How can a binder grip a surface where aromatic rings, exposed backbone and acidic side chains lie close together? Rings need nonpolar cover, while polar groups need partners to replace the water they lose. Here the target is a glutaredoxin domain-containing protein from Xanthomonadales, and the binder is a nanobody.

Target sequence: MTGIVLLAALVWNAKREIDRADPRRQTGDSGIVMLGASWCGYCKRLKAALEQARVPYTELDVEDGGAGHDAFVALGGRGVPVTVIGQDVVYGYNTTRLGQLLAERGHAVQLQ

Starting nanobody: EVQLLESGGGEVQPGGSLRLSCAASGFTISDYPMSWYRQAPGKQREWVSTISYDGETYYAESVKGRFTISRDNAKNTLYLQMSSLRAEDTAVYYCARWKTIRTGTVYGFTLDVWGQGTLVTVKP

Co-folded model of the target and the binder:
Amino acid sequence: MTGIVLLAALVWNAKREIDRADPRRQTGDSGIVMLGASWCGYCKRLKAALEQARVPYTELDVEDGGAGHDAFVALGGRGVPVTVIGQDVVYGYNTTRLGQLLAERGHAVQLQ
Amino acid sequence: EVQLLESGGGEVQPGGSLRLSCAASGFTISDYPMSWYRQAPGKQREWVSTISYDGETYYAESVKGRFTISRDNAKNTLYLQMSSLRAEDTAVYYCARWKTIRTGTVYGFTLDVWGQGTLVTVKP
């Protein structure tokens, strides 16, 4: 097996593993997943806003050695919070973008 | 220039101990959440431990009770004290800084600085 073919196979397999962890495989058009960390004040603020508005969502902790960390890596592995809304990914507590995407799905959320 | 430099890695017997150091330059270490990550051959980088800017500590379940994160603010250095080491702890260990984001309506934390890593090998 040539080195080019072996390298291509290794890269392709690594990409498949990352793709399997991507929360967008589970969210469909309207599912919501929030990635955060327990020490993250902005993550706590977003959680509180979603819960006050009774928005159904899944929380994953990026400092969990399992699904949370794997999802974090799949979405770029750079910062918290990260919010998946349907097929859209919002990096950071971006109140404008979060408000727009949540409203498109019928959720009126107070973000501040 | 903001930099992180890990040291203290090496070979150790199972059940042994090592202390890793992460010397920070260009910033005050106590102003930021700081983390240790590790990457074993053929695996994704995984979180090990975090110390927050107010001194609270957090640990992955796989290392809880065996590893202790700390910092020495006078030396501007982060530490990871590892004990009861096992073969599965063999990895390159990295320290990293979380920087606060505050731009327009976007807030959060991002891993913005990584060290080069230090290798820990636990012998069979």

All structures and outcomes come from computer modelling of the interface, not from measurement. Numbering runs sequentially along each chain, without an antibody scheme. Each candidate is an edited nanobody, compared with the parent, the best design so far.

In the binder's CDR3 loop, Thr100 grazes target Tyr42, and Thr105 brushes target residues Tyr93 to Thr96. What does Thr100→Asp + Thr105→Asp do?

Prediction: The candidate is a better predicted binder and becomes the parent. Asp100 packs against and hydrogen-bonds to target Tyr42. Asp105 bonds backbone to backbone with target Thr95, and also to the backbone and side chain of Thr96. Aspartate often caps the start of a helix, which may help here, though neither edit is tested alone.

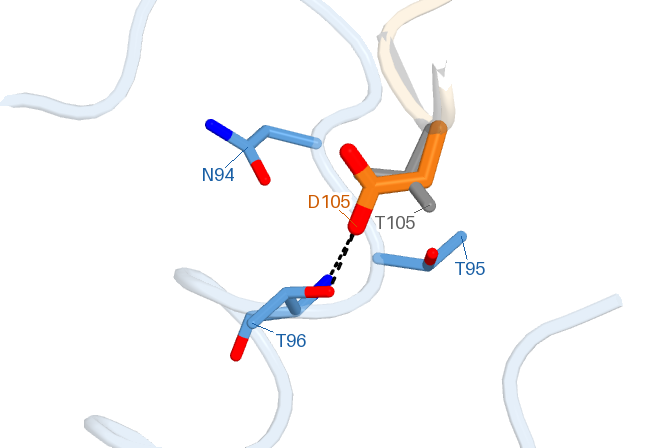
Thr105→Asp beside target Asn94, Thr95 and Thr96, with the old side chain gray, the new one orange and the target blue. These views use one predicted model apiece and draw its polar contacts as dashes; the text counts only contacts that most of the models share.

In CDR2, Ser52 rests on target Trp39, and Tyr53 hydrogen-bonds to that residue's backbone. How does Ser52→Arg + Tyr53→Leu fare?

Prediction: It comes out far behind. Arg52 still touches target Trp39 but lies near target Lys44, while Leu53 makes no lasting contact. Repulsion between the positive charges is a plausible cause.

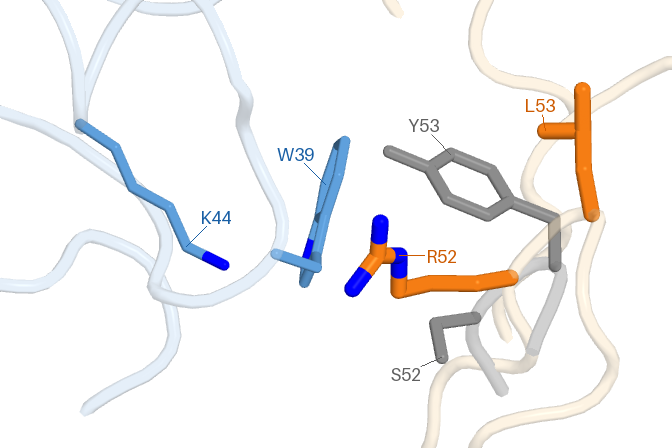
Ser52→Arg + Tyr53→Leu with target Trp39 and Lys44.

Pro33 in CDR1 lies against target Trp39, and Arg102 in CDR3 hydrogen-bonds to target Tyr42. What follows from Pro33→Leu + Arg102→Gly?

Prediction: The result is a much poorer predicted binder. Leu33 still meets target Trp39, but Gly102 loses contact, and binder Ser52 and Tyr53 let go of that tryptophan. Replacing a rigid proline and adding a flexible glycine may unsettle the loops.

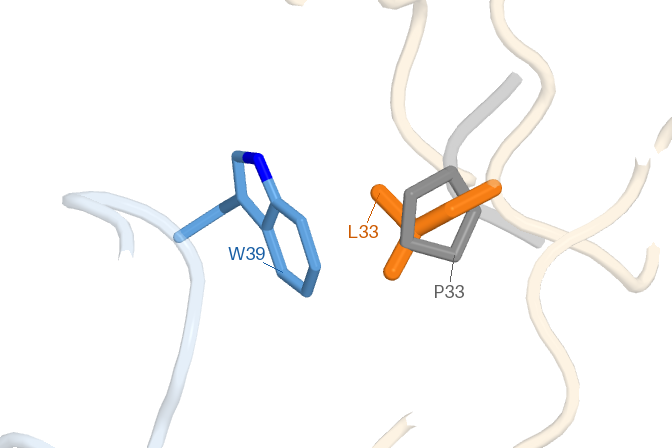
Pro33→Leu beside target Trp39.

Phe109 in CDR3 covers target Trp39, Cys40 and Tyr42 and shares a backbone hydrogen bond with target Val80. Binder Asp105 holds target Thr95 and Thr96. What happens with Asp105→Arg + Phe109→Leu?

Prediction: The candidate underperforms severely in silico, with no reliable placement on the target. Charge reversal or loss of the ring could be responsible, but there are no trustworthy contacts to inspect.

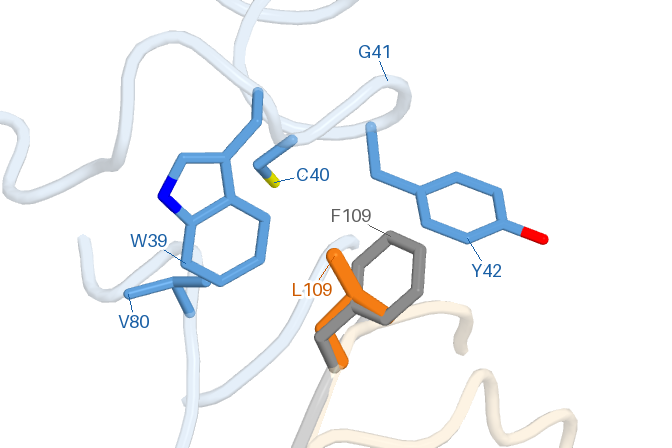
Phe109→Leu with target Trp39, Cys40, Tyr42 and Val80.

Within CDR3, Trp98 touches target Trp39, Phe72, Gly79 and Val80, Asp100 bonds to target Tyr42, and Leu111 pairs with the backbone of target Arg78. Where does Trp98→His + Asp100→Val + Leu111→Trp land?

Prediction: It finishes about level, and the parent stays. His98 keeps only target Trp39 and Val100 disengages, but Trp111 reaches target Trp39, Val62, Phe72, Gly79 and Val80. The new tryptophan appears to take over the surface the old one covered.

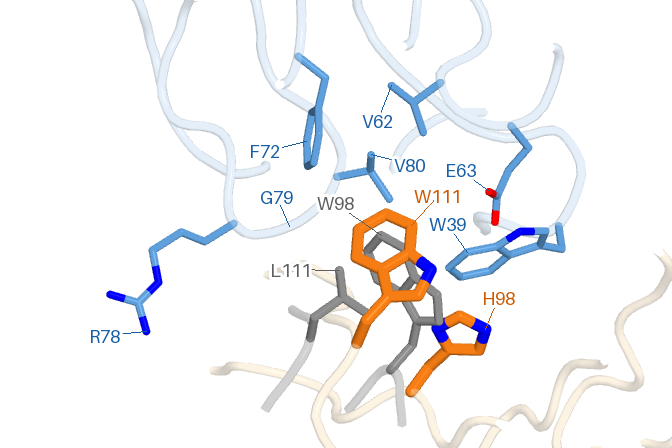
Trp98→His + Leu111→Trp amid target Trp39, Val62, Phe72, Gly79 and Val80.

Also in CDR3, Thr103 has no stable partner, Asp105 bonds to target Thr95 and Thr96, and Val106 leans on target Asn94. What is the effect of Thr103→Gly + Asp105→Thr + Val106→Gly?

Prediction: This candidate falls far behind the parent. Gly103 stays free, Thr105 and Gly106 only skim the region around target Asn94, and binder Trp98 loses some packing. The missing hydrogen bonds and a floppier loop may both contribute.

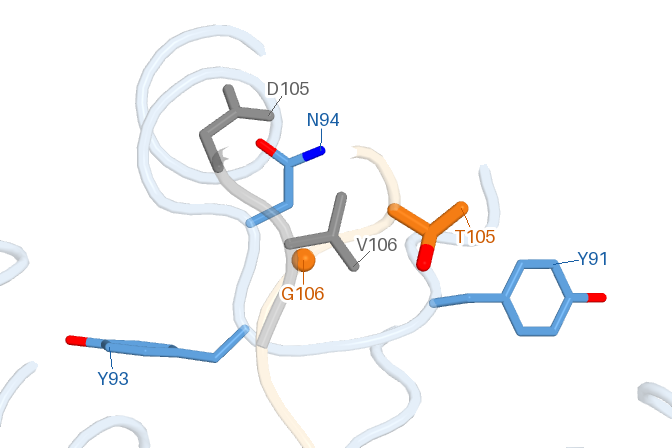
Asp105→Thr + Val106→Gly near target Tyr91, Tyr93 and Asn94, with the old binder laid onto the new pose.

Thr50 in CDR2 hydrogen-bonds to target Glu63, while binder Asp105 holds the target's Thr95 and Thr96 and binder Phe109 covers its Trp39, Cys40 and Tyr42. How does Thr50→His + Asp105→His + Phe109→Asn compare?

Prediction: It is a far poorer predicted binder, and the complex is too uncertain to interpret. A small polar asparagine probably suits the aromatic patch badly, although any of the edits could contribute.

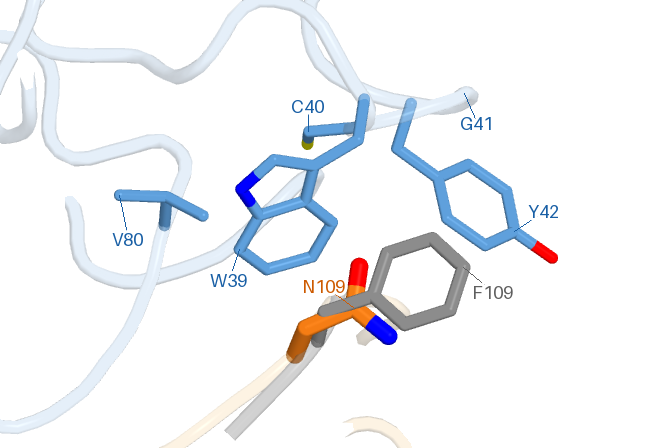
Phe109→Asn with target Trp39, Cys40, Tyr42 and Val80.

Tyr58 in CDR2 only brushes target Ser38, Trp39 and Glu63. In CDR3, Phe109 covers the patch around target Cys40, and Thr110 bonds to the backbone of target Arg78. What comes of Tyr58→Arg + Phe109→Tyr + Thr110→Ile?

Prediction: The candidate outperforms the parent in silico and replaces it. Arg58 forms a salt bridge with target Asp61 and a hydrogen bond to target Ser38. Tyr109 keeps the old contacts, and Ile110 packs against target Arg78 and Gly79. Charge pairing and added packing plausibly outweigh the losses, which include binder Asp100's hold on target Tyr42.

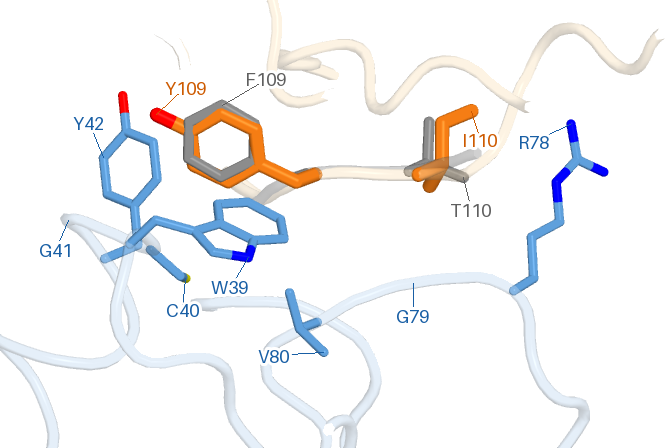
Phe109→Tyr + Thr110→Ile with target Trp39, Cys40, Tyr42, Arg78 and Gly79.

Binder Arg58 now pairs with target Asp61, Asp105 only grazes target Tyr93 to Thr96, and Tyr109 covers the target's Cys40 patch. What does Arg58→Tyr + Asp105→Thr + Tyr109→Phe do?

Prediction: It comes out behind. Tyr58 rests on target Trp39, while Thr105 and Phe109 touch what their predecessors did. The lost salt bridge is a likely cause, though binder Trp98 and Ile110 also shed some packing.

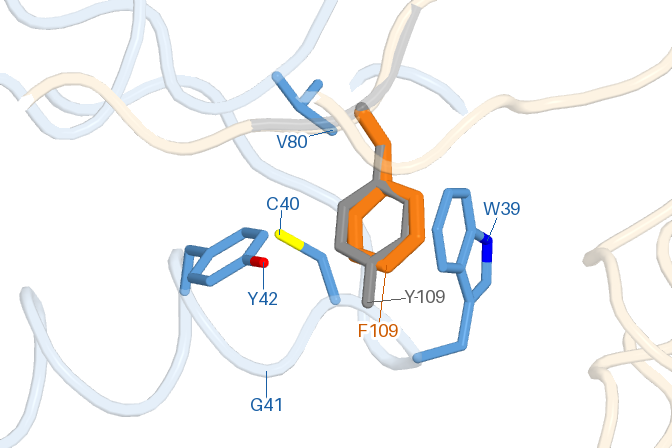
Tyr109→Phe against target Trp39, Cys40, Tyr42 and Val80.

Tyr107 in CDR3 lies on target Tyr42 and pairs with the backbone of target Tyr93. Binder Leu111 touches target Phe72 and bonds to target Arg78. How does Tyr107→Val + Leu111→Trp turn out?

Prediction: A much poorer predicted binder results. Val107 preserves the old contacts, and Trp111 meets target Phe72 but loses the backbone bond. Binder Trp98 also leaves Phe72, so the tryptophans may compete for room, a conflict absent when position 98 holds histidine.

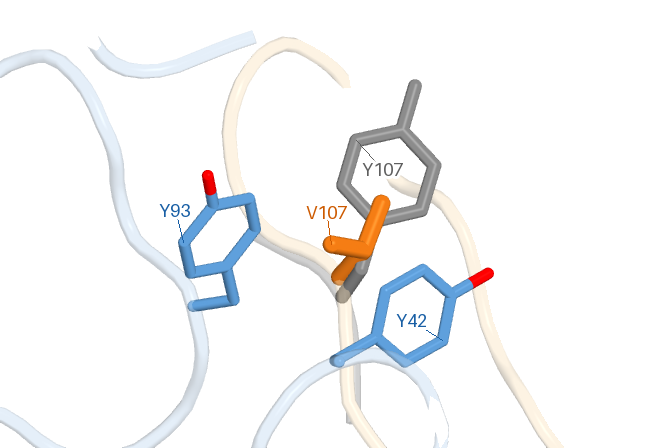
Tyr107→Val beside target Tyr42 and Tyr93.

Binder Trp98 nestles among target Trp39, Phe72, Gly79 and Val80, while Gly108 in CDR3 skims target Tyr42, Val80 and Pro81. What about Trp98→Val + Gly108→Asn?

Prediction: The candidate underperforms by a wide margin in silico and yields no dependable complex. Valine is probably too small to replace the ring, though asparagine may add its own cost.

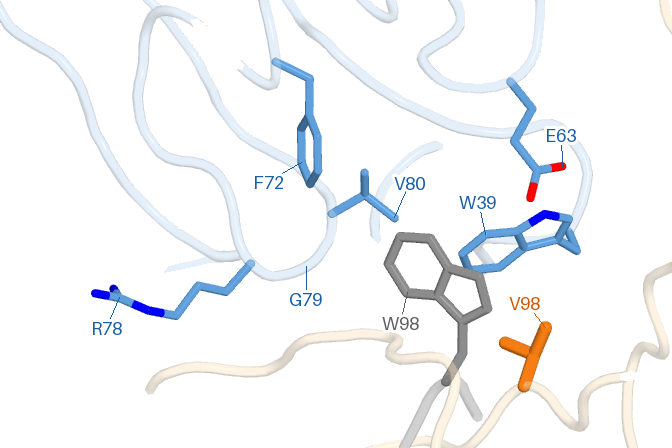
Trp98→Val with target Trp39, Phe72, Gly79 and Val80.

Binder Thr50 touches and bonds to target Glu63, and Tyr53 bonds to the backbone of target Trp39. Where does Thr50→Tyr + Tyr53→Leu leave the design?

Prediction: It ends up far behind. Tyr50 abandons target Glu63 for Trp39, Leu53 disengages, and binder Pro33 and Trp98 lose packing. The bulky ring at position 50 may displace its neighbours.

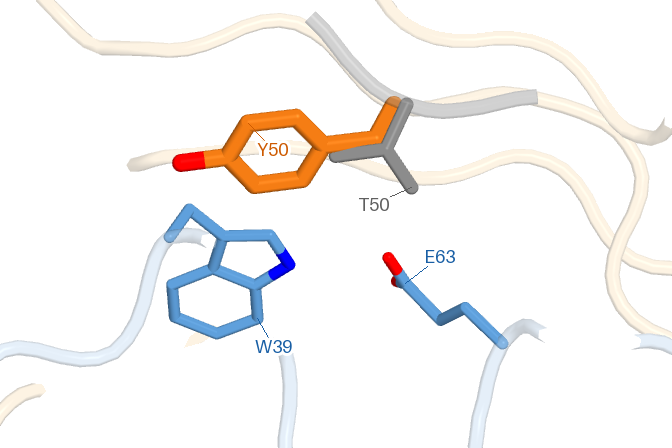
Thr50→Tyr near target Trp39 and Glu63.

Binder Asp105 sits lightly by target Tyr93 to Thr96, and Tyr109 spans target Trp39, Cys40 and Tyr42. What happens with Asp105→Gln + Tyr109→Ser?

Prediction: This is a far poorer predicted binder, whose position on the target remains unresolved. Serine cannot supply a ring's broad surface, a likely cost, though the glutamine's effect cannot be separated.

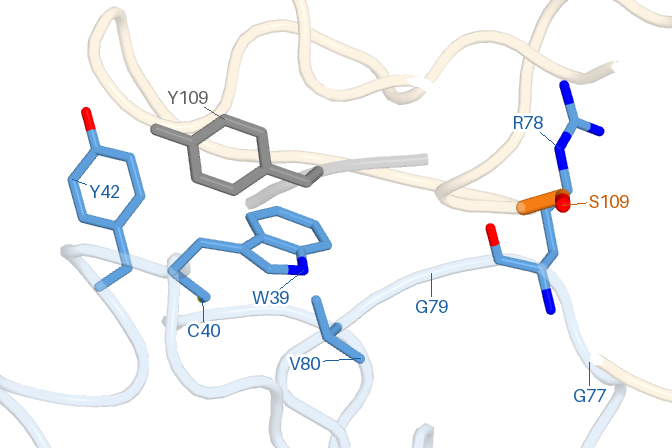
Tyr109→Ser near target Trp39, Cys40 and Tyr42, with the variant laid onto the parent's pose.

Binder Ser52 touches target Trp39, while Leu111 meets target Phe72 and the backbone of target Arg78. How does Ser52→Gly + Leu111→Ile fare?

Prediction: It underperforms in silico. Gly52 loses contact and Ile111 merely grazes target Arg78, although binder Tyr53 and Tyr109 gain packing. Isoleucine branches closer to the backbone than leucine and may fit less well, and the missing serine may also matter.

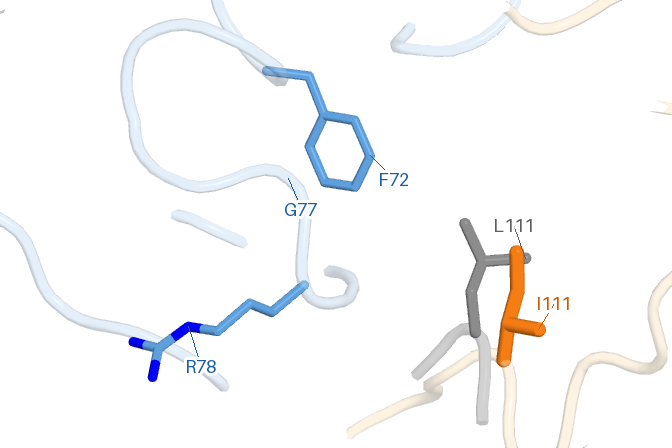
Leu111→Ile beside target Phe72, Gly77 and Arg78.

Binder Arg102 has no persistent contact in this parent, and Gly108 brushes target Tyr42, Val80 and Pro81. What follows from Arg102→Val + Gly108→Thr?

Prediction: The candidate roughly ties with the parent, which is kept. Val102 grazes target Tyr42, and Thr108 hydrogen-bonds to the backbone of target Val80. That bond may only repay the cost of shedding water.

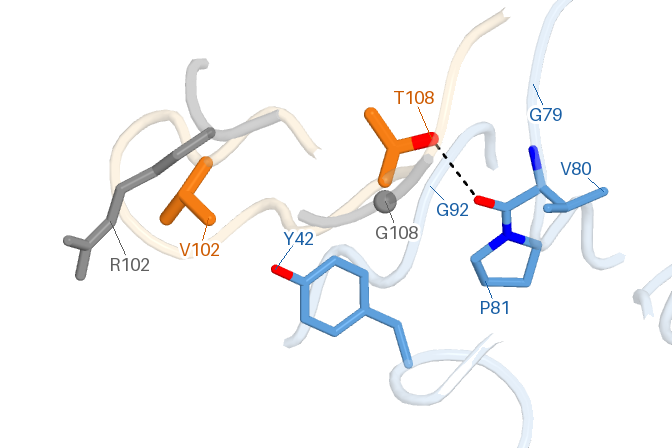
Arg102→Val + Gly108→Thr with target Tyr42, Val80 and Pro81.

Ser35 in CDR1 lightly touches target Glu63, and binder Tyr53 bonds to the backbone of target Trp39. What is the effect of Ser35→Thr + Tyr53→Ser?

Prediction: It comes out ahead and becomes the parent. Thr35 still only brushes target Glu63, Ser53 has no stable partner, and binder Tyr107 regains packing against target Tyr93. These contacts do not readily explain the gain, but they suggest that the Tyr53 bond is dispensable.

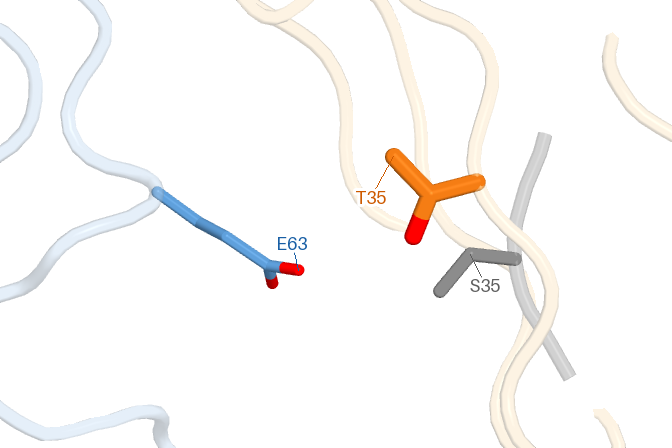
Ser35→Thr beside target Glu63.

Binder Tyr107 lies against target Tyr42 and Tyr93, and Tyr109 against target Trp39, Cys40 and Tyr42. How does Tyr107→Leu + Tyr109→Gly compare?

Prediction: The candidate falls far behind. Leu107 retains the old contacts, but Gly109 keeps only the backbone bond to target Val80. Binder Asp105 and Leu111 also lose contacts, suggesting that the ring at 109 helps seat the whole loop.

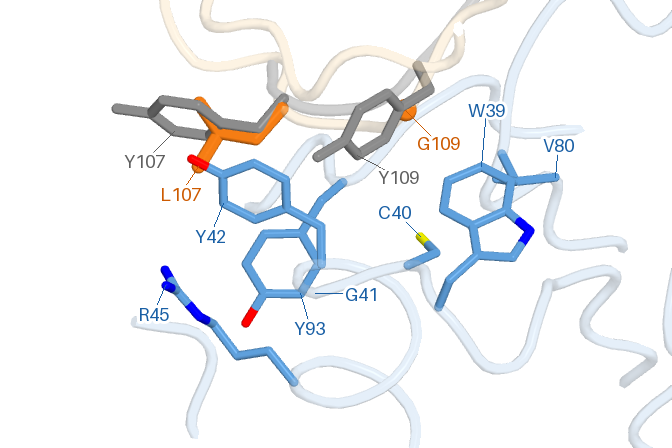
Tyr107→Leu + Tyr109→Gly with target Trp39, Cys40, Tyr42, Val80 and Tyr93.

Binder Trp98 and Tyr109 both touch target Trp39 and nearby residues, and Asp105 again bonds to target Thr95 and Thr96. What does Trp98→Ile + Asp105→Gln + Tyr109→Leu do?

Prediction: It is a much poorer predicted binder, with no credible docking arrangement. Aliphatic side chains probably cannot reproduce the flat rings' packing, and losing the aspartate may compound the problem.

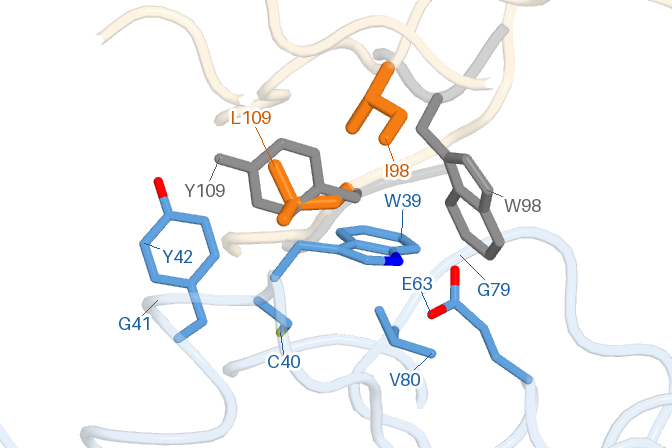
Trp98→Ile + Tyr109→Leu with target Trp39, Cys40, Tyr42, Gly79 and Val80.

The best design overall carries Ser35→Thr + Tyr53→Ser + Tyr58→Arg + Thr100→Asp + Thr105→Asp + Phe109→Tyr + Thr110→Ile. It is a far better predicted binder than the start, with a confidently modelled interface.

Final nanobody: EVQLLESGGGEVQPGGSLRLSCAASGFTISDYPMTWYRQAPGKQREWVSTISSDGETRYAESVKGRFTISRDNAKNTLYLQMSSLRAEDTAVYYCARWKDIRTGDVYGYILDVWGQGTLVTVKP

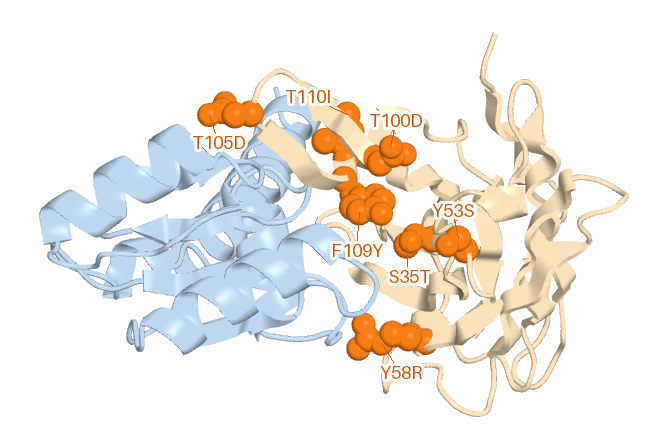
The final complex, with the target pale blue, the binder pale orange and side chains that differ from the start as orange spheres.

The predictions favor a binder whose CDR3 carries most of the interface. Position 109 takes an aromatic ring, tyrosine or phenylalanine, over target Trp39, Cys40 and Tyr42. Binder Trp98 covers target Trp39, Phe72, Gly79 and Val80, with leucine alongside at 111. Backbone hydrogen bonds tie binder positions 107, 109 and 111 to target Tyr93, Val80 and Arg78, respectively.

Around that core, the favored binder has aspartate at 105 for target Thr95 and Thr96, threonine at 50 for target Glu63, and arginine at 58 for target Asp61 and Glu63. The predictions argue against removing the ring at 109, shrinking 98 without a replacement ring nearby, placing tryptophan at both 98 and 111, adding bulk at 50 or positive charge at 52, and swapping contact residues for glycine. Because every candidate combines edits, these preferences for single positions remain inferences.